On this target, a binder meets a mostly strand-built surface where several valines lie exposed among acidic side chains. The valines call for greasy or aromatic cover, while the acids and the open strand edges call for charged or polar partners, and one small interface has to serve both. The target is the ATP synthase F1 complex delta/epsilon subunit N-terminal domain-containing protein from Bacteroidota, of which the sequence shown may be one domain. The binder is a nanobody. Nothing here has been measured at the bench: the structures and the effects on binding are all computational predictions.

Target sequence: MTVEIVTPEATLLSGEASQVLVPGSKSPFAMRENHQAIVSSLTPGVVKITRPNGEEVRVRISGNSVVEQHANRVVIVAQEAEMAE

Starting nanobody sequence: QVQLVESGGGLVQAGGSLRLSCAASGSISSFLSIGWYRQAPGKQRELVAVIFSSGYRYYADSVEGRSTISSDNAKNTVYLQLSSLKPEDTAVYYCNAISSSSGDSGGGEAYWGQGTQVTVSS

Folding the sequences together gives this model.
């Protein structure tokens, strides 16, 4: 599964992921390989990306943001995003 | 390289309508998403609407029910229809496209147009 996090300025992150946890507008939810296709708005918060080797990468997003998962691709369009610790 | 050109902005009375166009120099079917942002004076740029490669459409709460995003793949053009316009919709509207490298390499690229001014008078 691939993940991309993009902003008005640039692609902040792109790579392989085994899981992507997002701050969904109703509640946080996770996406994994072969997840049903979904589009959801996101609240400000932290996106947690688990790489295939188990490493976690965190990205803080703010402003109006949306995620789509389709065909084992996760694309997050965020108004603002930055790498987090 | 992909170029995006916005058009269709202008001065309109409150309650009126406009259709914004974003013409791409390449095939829009290759993008993961194409969207519209806007920036009013003294404010941050904000997302307005997005159409994804799947055909799904997302609208910000501020324009929900008053806007329609659509695409014409034959013309490589994405449209944003705005209706029931309000003075607070006054902004420069920017088209944005996110490309895919076929989903197997790192990084998509973001492309931006120059913007088109929308001014809504009361």
């Amino acid at each position: 599964m691939t993940v991309e996090i993009v902003t008005p300025e640039a692609t902040l992150l792109s790579g392989e992921a085994s899981q992507v946890l997002v701050p969904g507008s109703k509640s946080p939810f996770a996406m994994r390989e072969n997840h049903q296709a979904i589009v959801s708005s996101l609240t400000p918060g932290v996106v947690k990306i688990t790489r295939p080797n188990g490493e976690e990468v965190r990205v803080r997003i703010s402003g109006n943001s949306v995620v789509e998962q389709h065909a084992n691709r996760v694309v997050i369009v965020a108004q603002e995003a930055e790498m987090a610790e | 390289q992909v170029q995006l050109v916005e058009s269709g902005g202008g001065l309109v009375q409150a309650g009126g309508s406009l259709r914004l166009s974003c013409a791409a120099s390449g095939s829009i079917s290759s993008f993961l998403s194409i969207g519209w942002y806007r920036q009013a004076p003294g404010k941050q740029r904000e997302l307005v609407a997005v159409i994804f490669s799947s055909g799904y459409r997302y609208y910000a709460d501020s324009v929900e029910g008053r806007s329609t995003i659509s695409s014409d793949n034959a013309k490589n053009t994405v449209y944003l229809q705005l209706s029931s316009l309000k003075p607070e919709d006054t902004a420069v509207y920017y088209c944005n496209a996110i490309s895919s490298s076929s989903g197997d390499s790192g990084g998509g690229e973001a492309y931006w147009g120059q913007g088109t001014q929308v001014t809504v008078s009361s």

Residues are counted sequentially along each chain as shown, not by an antibody numbering scheme. The target's site includes Val6, Val39, Val66, Val75 and Val77, with Glu4, Glu68 and Glu80 as acids, Arg73 as a base, and a loop at Pro8. In the starting model, the binder's second CDR loop lies over Val39, Val66 and Glu68, its third reaches Glu4, Val6 and Ser14, and framework residues Tyr37 and Trp112 rest on Pro8. This nanobody is the first baseline.

The first mutant carries Tyr58→Arg, in the binder's second CDR. Tyr58 lies against the target's Ser41 and Val66. What happens to predicted binding with this substitution is that it goes down, so the baseline is unchanged. The model does not place Arg58 reliably, so its contacts cannot be read. The likely reason is the loss of the aromatic ring that covers Val66.

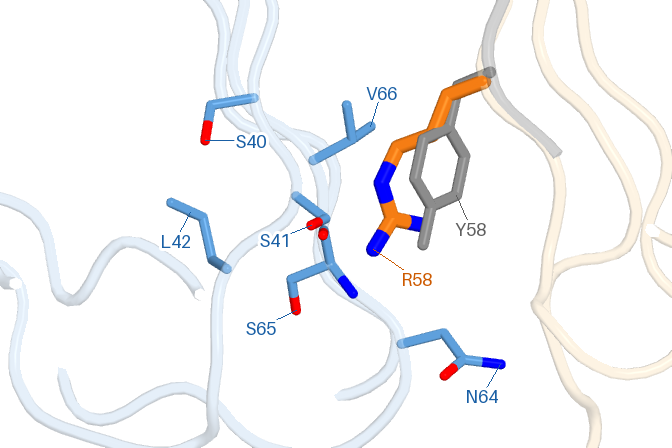
Tyr58→Arg, laid onto the earlier design's pose, near the target's Ser41 and Val66, with the old side chain gray, the new one orange and the target's residues blue. Dashes in these pictures mark polar contacts in a single prediction; some don't hold up in repeat predictions, and the text doesn't count them.

The next mutant joins two substitutions, Phe52→Ile/Glu109→Tyr. Phe52, in the second CDR, covers the target's Val66 and Glu68; Glu109, in the third, has no steady contact. After the pair, the binder is predicted to hold on to the target about as tightly as the baseline does, and the baseline stays. Ile52 now touches Val75 and Val77, while Tyr109 still finds no lasting partner. Elsewhere, Leu32 meets Glu4, the backbone of Leu47 hydrogen-bonds to Gln79, and the side chain of Asn96 hydrogen-bonds to the backbone of Pro8. These gains may offset the loss of the phenylalanine ring, though the pair cannot show what each change does alone.

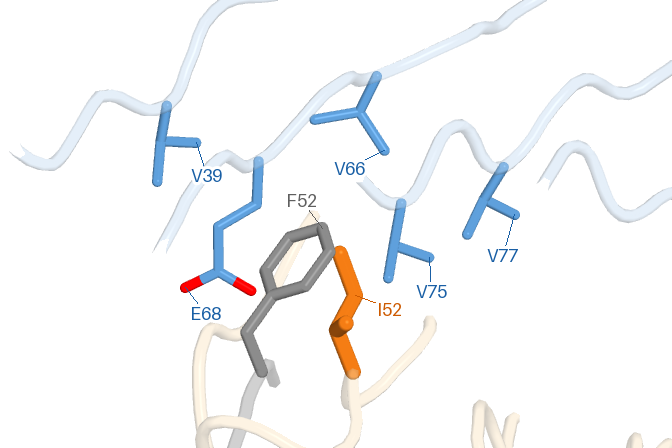
Phe52→Ile beside the target's Val66, Glu68, Val75 and Val77.

Ser105→Tyr/Gly106→Asn changes two neighbours in the third CDR, each of which only grazes the target's Ser14. There is reason to expect that this mutant's binding is neither stronger nor weaker, and the baseline stands. Tyr105 settles against Gly15 and Glu16, and Asn106 has no steady contact. Phe52 also reaches Val75, and Tyr56 reaches Ala37. The contacts do not explain why this extra cover brings no predicted gain.

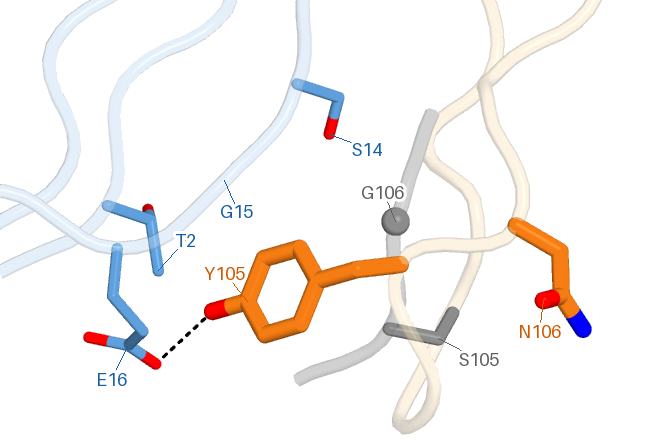
Ser105→Tyr/Gly106→Asn near the target's Ser14, Gly15 and Glu16.

The next mutant tests position 105 alone, with Ser105→Gly. The serine's only contact is that light touch on the target's Ser14. What happens to predicted binding is that it stays put, and so does the baseline. Gly105 makes no steady contact. Since the serine contributes so little, there is probably little to lose by removing its side chain.

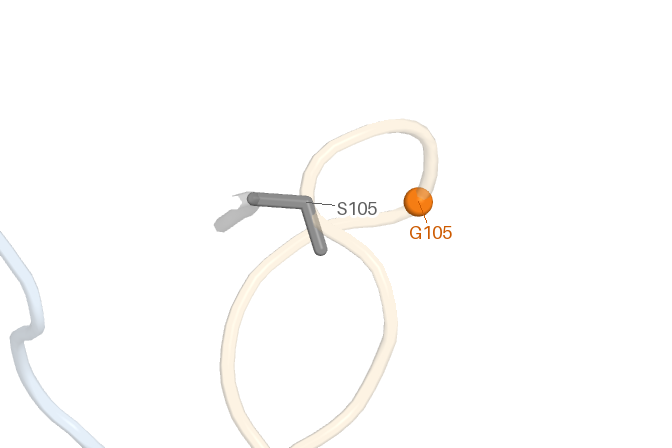
Ser105→Gly, with the old binder laid onto the new pose and no target residue close enough to be drawn.

Phe52→Lys returns to the second CDR, where the baseline's phenylalanine lies over the target's Val66 and Glu68. After this substitution, the binder is predicted to hold on to the target more loosely than the baseline does, and the baseline is kept. Lys52 has no dependable position in the model. A positive charge might be expected to suit Glu68, but the likely cost is a greasy ring exchanged for a charged chain beside Val66.

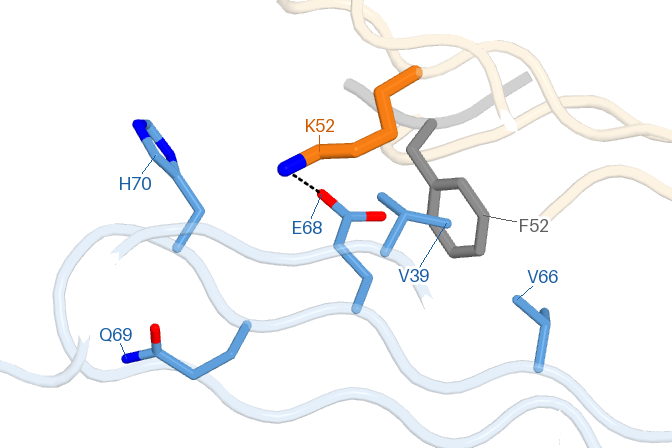
Phe52→Lys near the target's Val39, Val66, Glu68 and His70.

Phe52→Asn/Gly103→Tyr again replaces the phenylalanine over the target's Val66 and Glu68, and adds a ring in the third CDR at Gly103, which has no steady contact. There is reason to expect that this mutant binds more weakly, so the baseline does not move. Neither new side chain is placed with confidence. Asparagine is small and polar, a poor substitute for phenylalanine against a valine, but the pair leaves open how much Tyr103 contributes.

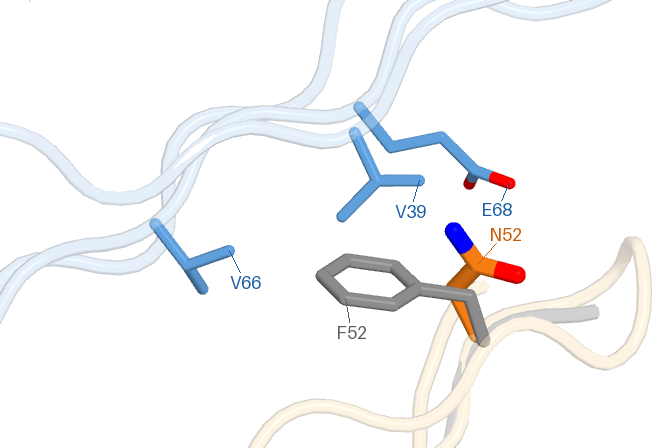
Phe52→Asn, laid onto the earlier design's pose, near the target's Val39, Val66 and Glu68.

Ser54→Tyr alters a second-CDR serine that hydrogen-bonds to the target's Glu68 and rests on His70. What happens to predicted binding with this substitution is that it stays put, and the baseline is retained. Tyr54 keeps the contact with His70 but no longer shows the hydrogen bond to Glu68. Tyr56 meanwhile touches Ala37 and His70. One reading is that the added aromatic contact makes up for the lost polar one.

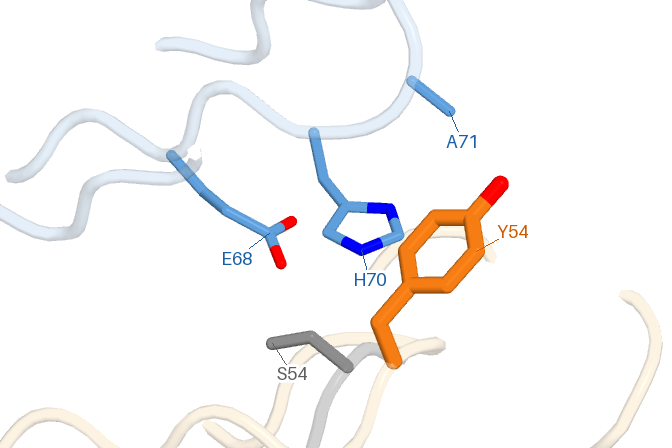
Ser54→Tyr near the target's Glu68, His70 and Ala71.

Tyr56→Arg also falls in the second CDR, where Tyr56 lies against the target's Val39. After this substitution, the binder is predicted to hold on to the target far more tightly than the baseline does. Arg56 is carried forward in the new baseline. It still covers Val39 and adds a salt bridge with Glu68. Elsewhere, the backbone of Leu47 hydrogen-bonds to Asn64 and Gln79, and Phe52 reaches Val75. The likely reason is charge: arginine offers the acid a positive partner, and its long chain still covers the valine.

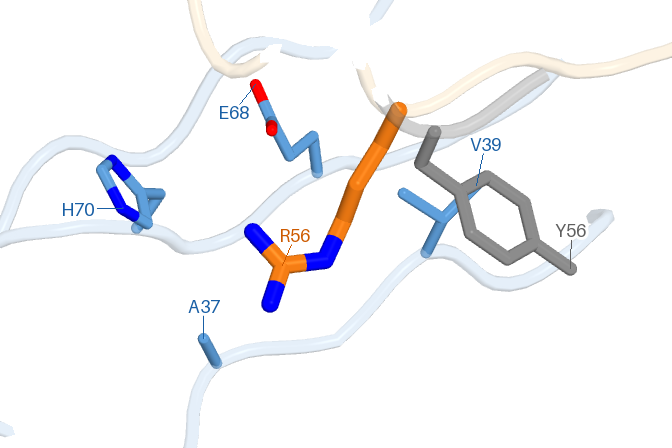
Tyr56→Arg near the target's Ala37, Val39, Glu68 and His70.

Tyr58→Met/Ser105→Ala is built on that design. Tyr58 still touches the target's Ser41 and Val66, and Ser105 still only brushes Ser14. There is reason to expect that the pair makes binding weaker, and the baseline holds. Met58 touches Val39, Ser40, Ser41 and Val66, more residues than the tyrosine does, while Ala105 has no steady contact. The number of neighbours therefore does not account for the result. Methionine's lack of an aromatic ring may matter, though the two changes are not separated.

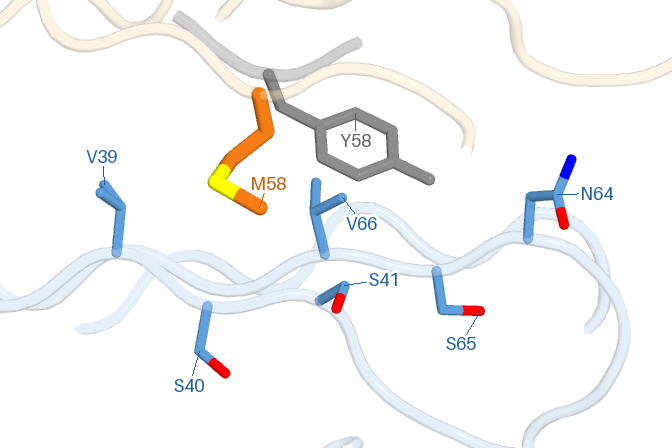
Tyr58→Met near the target's Val39, Ser40, Ser41 and Val66.

Gly107→Pro/Ala110→Gln changes two places in the third CDR. Gly107 lightly touches the target's Glu4 and Ser14, and Ala110 lightly touches Pro8, Glu9, Ala10 and Thr11. What happens to predicted binding with this pair is that it goes up by a large margin, so both substitutions enter the baseline. Pro107 rests on Thr11 and Ser14, and the side chain of Gln110 hydrogen-bonds to the backbone of Thr7. The backbone hydrogen bond from Gly108 to Thr11 disappears. Proline's larger surface and glutamine's polar group may both help, but the pair does not show which matters more.

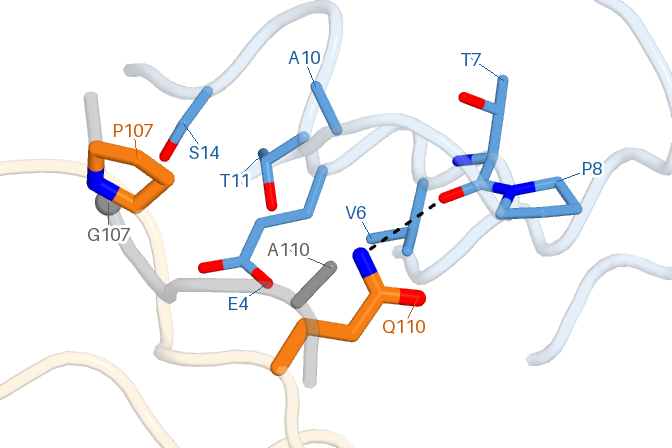
Gly107→Pro/Ala110→Gln near the target's Thr7, Thr11 and Ser14.

Leu32→Thr/Ser33→Tyr moves to the first CDR. Leu32 lies against the target's Arg73, and Ser33 just reaches Val77. After these substitutions, the binder is predicted to hold on to the target more tightly than the baseline does, and both are carried forward. Thr32 touches Val75, while Tyr33 spreads over Val6, Val75 and Val77. A plausible reason is the aromatic cover that Tyr33 gives the valines, although the change at position 32 is not tested apart from it.

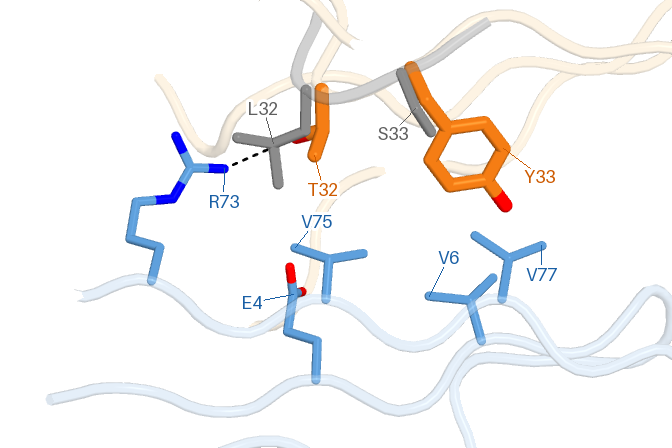
Leu32→Thr/Ser33→Tyr near the target's Val6, Arg73, Val75 and Val77.

Tyr58→Ser takes the second-CDR tyrosine, still in contact with the target's Ser41 and Val66, down to a small polar residue. There is reason to expect that this substitution makes binding weaker, and the baseline remains. Ser58 keeps Val66 but loses Ser41. The likely reason is size, since serine has no ring with which to cover the site.

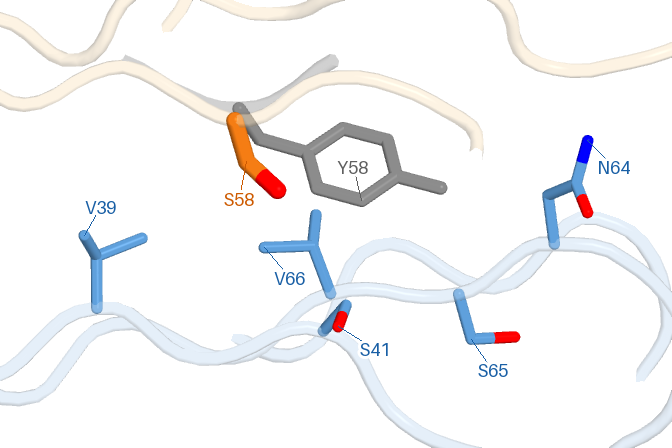
Tyr58→Ser near the target's Val39, Ser41 and Val66.

Thr32→Asp/Tyr58→Gln changes the first and second CDRs together. Thr32 touches the target's Val75, and Tyr58 touches Ser41 and Val66. What happens to predicted binding is that it goes down sharply, so neither change is kept. Asp32 forms a salt bridge with Arg73 but sits close to Glu4, which has the same charge. Gln58 touches Val39, Ser40, Ser41 and Val66; Phe52 gains Val75, Arg56 gains Glu68, and Tyr33 loses Val75. Repulsion from Glu4 and the missing tyrosine ring may both contribute, in shares that the pair leaves unknown.

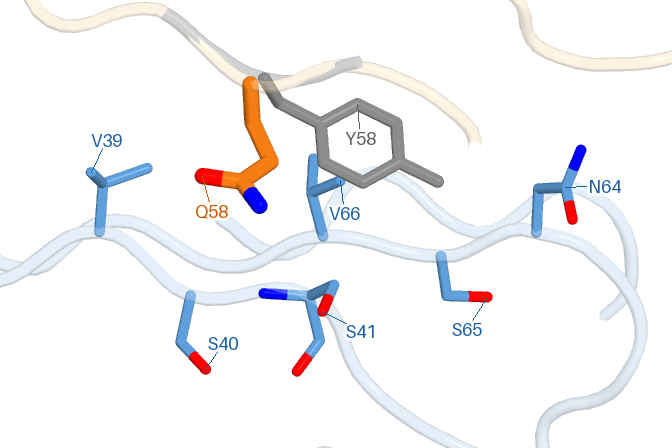
Tyr58→Gln, from the mutant Thr32→Asp/Tyr58→Gln, near the target's Val39, Ser40, Ser41 and Val66.

Phe52→Ile now stands alone, in a baseline where Phe52 covers the target's Val39, Val66, Glu68 and Val77. After this substitution, the binder is predicted to hold on to the target far more loosely than the baseline does, which therefore stays. The model gives Ile52 no trustworthy position. In the starting design, the same change came with Glu109→Tyr and made little predicted difference. Phe52 touches more of the target here, so its ring may simply have more to lose.

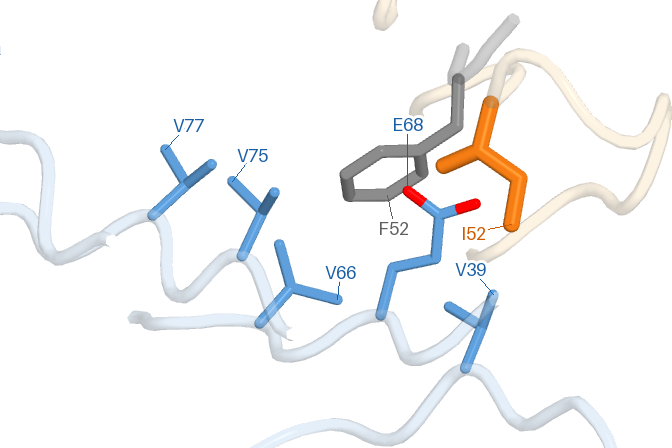
Phe52→Ile near the target's Val39, Val66, Glu68 and Val77.

Thr32→Asp/Gln110→Trp replaces the threonine that touches the target's Val75 and the glutamine whose side chain hydrogen-bonds to the backbone of Thr7. There is reason to expect that this mutant binds far more weakly, and the baseline is unaltered. Asp32 again pairs with Arg73 while lying near Glu4. The side chain of Trp110 hydrogen-bonds to the backbone of Pro8 and rests on Pro8 and Glu9. Phe52 gains Val75, but Tyr33 loses Val75 and Pro107 loses Ser14. The like charges of Asp32 and Glu4 offer one possible reason, but the tryptophan's share is unresolved.

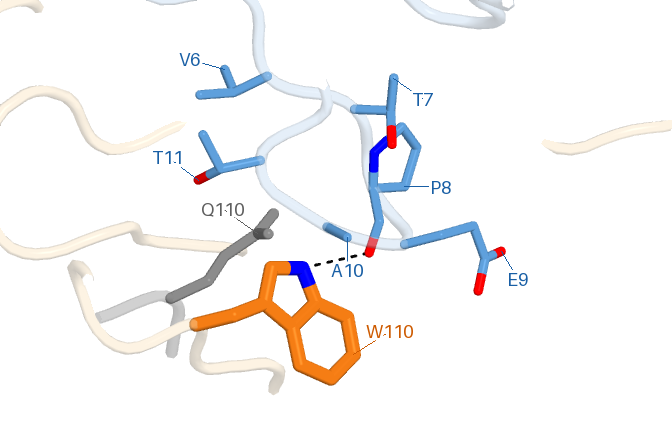
Gln110→Trp, from the mutant Thr32→Asp/Gln110→Trp, near the target's Thr7, Pro8 and Glu9.

Tyr58→Ala removes nearly all of the side chain that meets the target's Ser41 and Val66. What happens to predicted binding with this substitution is that it goes down, and the baseline persists. Ala58 touches only Val66. Leu47 moves onto Ser65 and Val66, and Val50 onto Val66, but Tyr33 loses Val75, Phe52 loses Val66 and Pro107 loses Ser14. Alanine is probably too small to replace the tyrosine's cover.

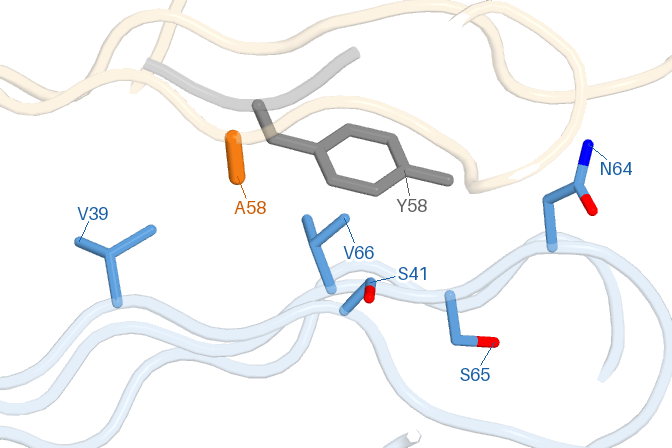
Tyr58→Ala near the target's Ser41, Ser65 and Val66.

Tyr58→Ile puts a greasy but non-aromatic side chain in place of the tyrosine on the target's Ser41 and Val66. After this substitution, the binder is predicted to hold on to the target far more loosely than the baseline does, so Tyr58 stays. Ile58 touches Val39, Ser40, Ser41 and Val66. Leu47 gains Val66, Phe52 gains Val75 and Arg56 gains Glu68, while contacts from Tyr33 to Val75 and Phe52 to Val66 are lost, along with a salt bridge from Arg45 to Glu9. Greasiness alone seems not to replace the aromatic ring.

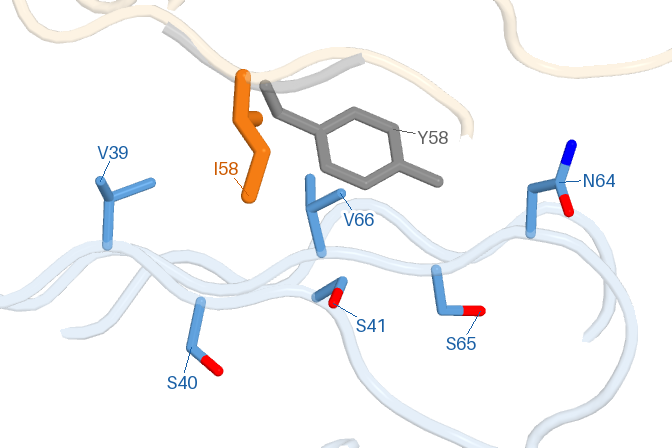
Tyr58→Ile near the target's Val39, Ser40, Ser41 and Val66.

Ile98→Leu is a conservative change in the third CDR, where Ile98 lies against the target's Val6. There is reason to expect that this substitution makes binding stronger, and Leu98 joins the baseline. It keeps the contact with Val6. The backbone of Gly108 now hydrogen-bonds to Glu4 and Gln110 also touches Val6, while the salt bridge from Arg45 to Glu9 is lost. Leucine is as greasy as isoleucine but differently shaped, which may suit the surroundings better; the contacts alone do not settle it.

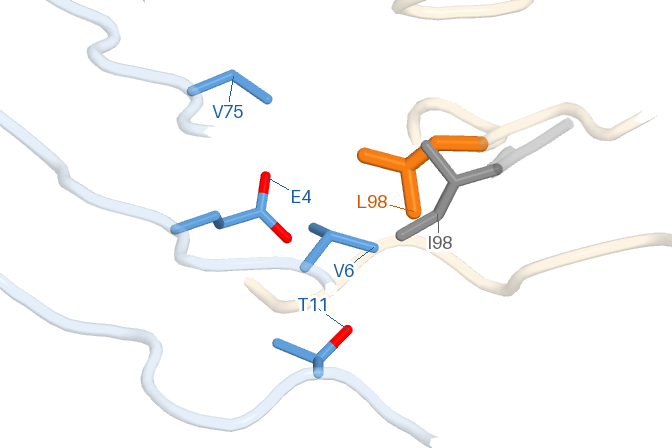
Ile98→Leu near the target's Glu4, Val6, Thr11 and Val75.

The last baseline is the overall best, and its binding is predicted to be far stronger than the starting nanobody's. It combines Leu32→Thr, Ser33→Tyr, Tyr56→Arg, Ile98→Leu, Gly107→Pro and Ala110→Gln.

Final nanobody sequence: QVQLVESGGGLVQAGGSLRLSCAASGSISSFTYIGWYRQAPGKQRELVAVIFSSGRRYYADSVEGRSTISSDNAKNTVYLQLSSLKPEDTAVYYCNALSSSSGDSGPGEQYWGQGTQVTVSS

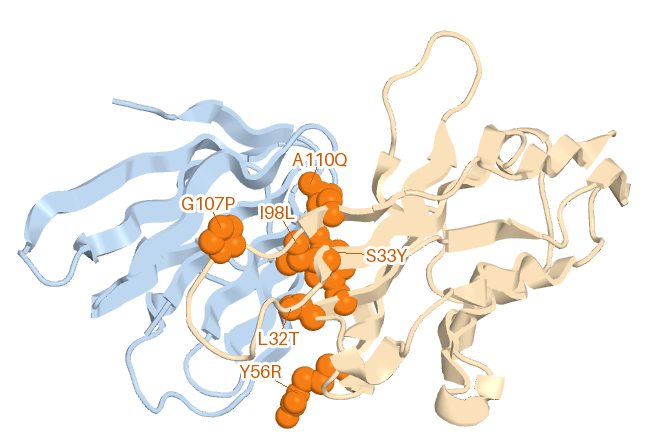
The whole final complex, with the target pale blue, the binder pale orange, and the side chains that differ from the start shown as orange spheres.

What this target wants from a binder, as far as the predictions go, is aromatic and greasy cover for its valines, with polar groups placed at the edges. Tyrosine is favored at binder position 58, over the target's Ser41 and Val66: arginine, serine, alanine and isoleucine each lower predicted binding alone, as do methionine and glutamine in pairs. Several of these touch as many target residues or more, so contact count is a poor guide there. Phenylalanine is favored at position 52, particularly in the later design; isoleucine is tolerated only in the starting design, alongside another change.

At position 56, the predictions favor a long, positively charged side chain. Arginine's salt bridge with Glu68 appears when it is introduced but is not among the final model's contacts, where Arg56 rests on Ala37 and Val39, so charge may be only part of its value. Leucine is favored at position 98, against Val6. Tyrosine at 33 with threonine at 32, and proline at 107 with glutamine at 110, are favored as pairs, without proof of what each member adds. Positions 54 and 105 look more forgiving, since the changes tried there alone make little predicted difference.

The predictions advise against small, charged or non-aromatic replacements at position 58, and against polar ones at 52. They also urge caution with an acid at position 32, close to Glu4: both mutants that carry one are predicted to bind far more weakly, though each also changes another residue.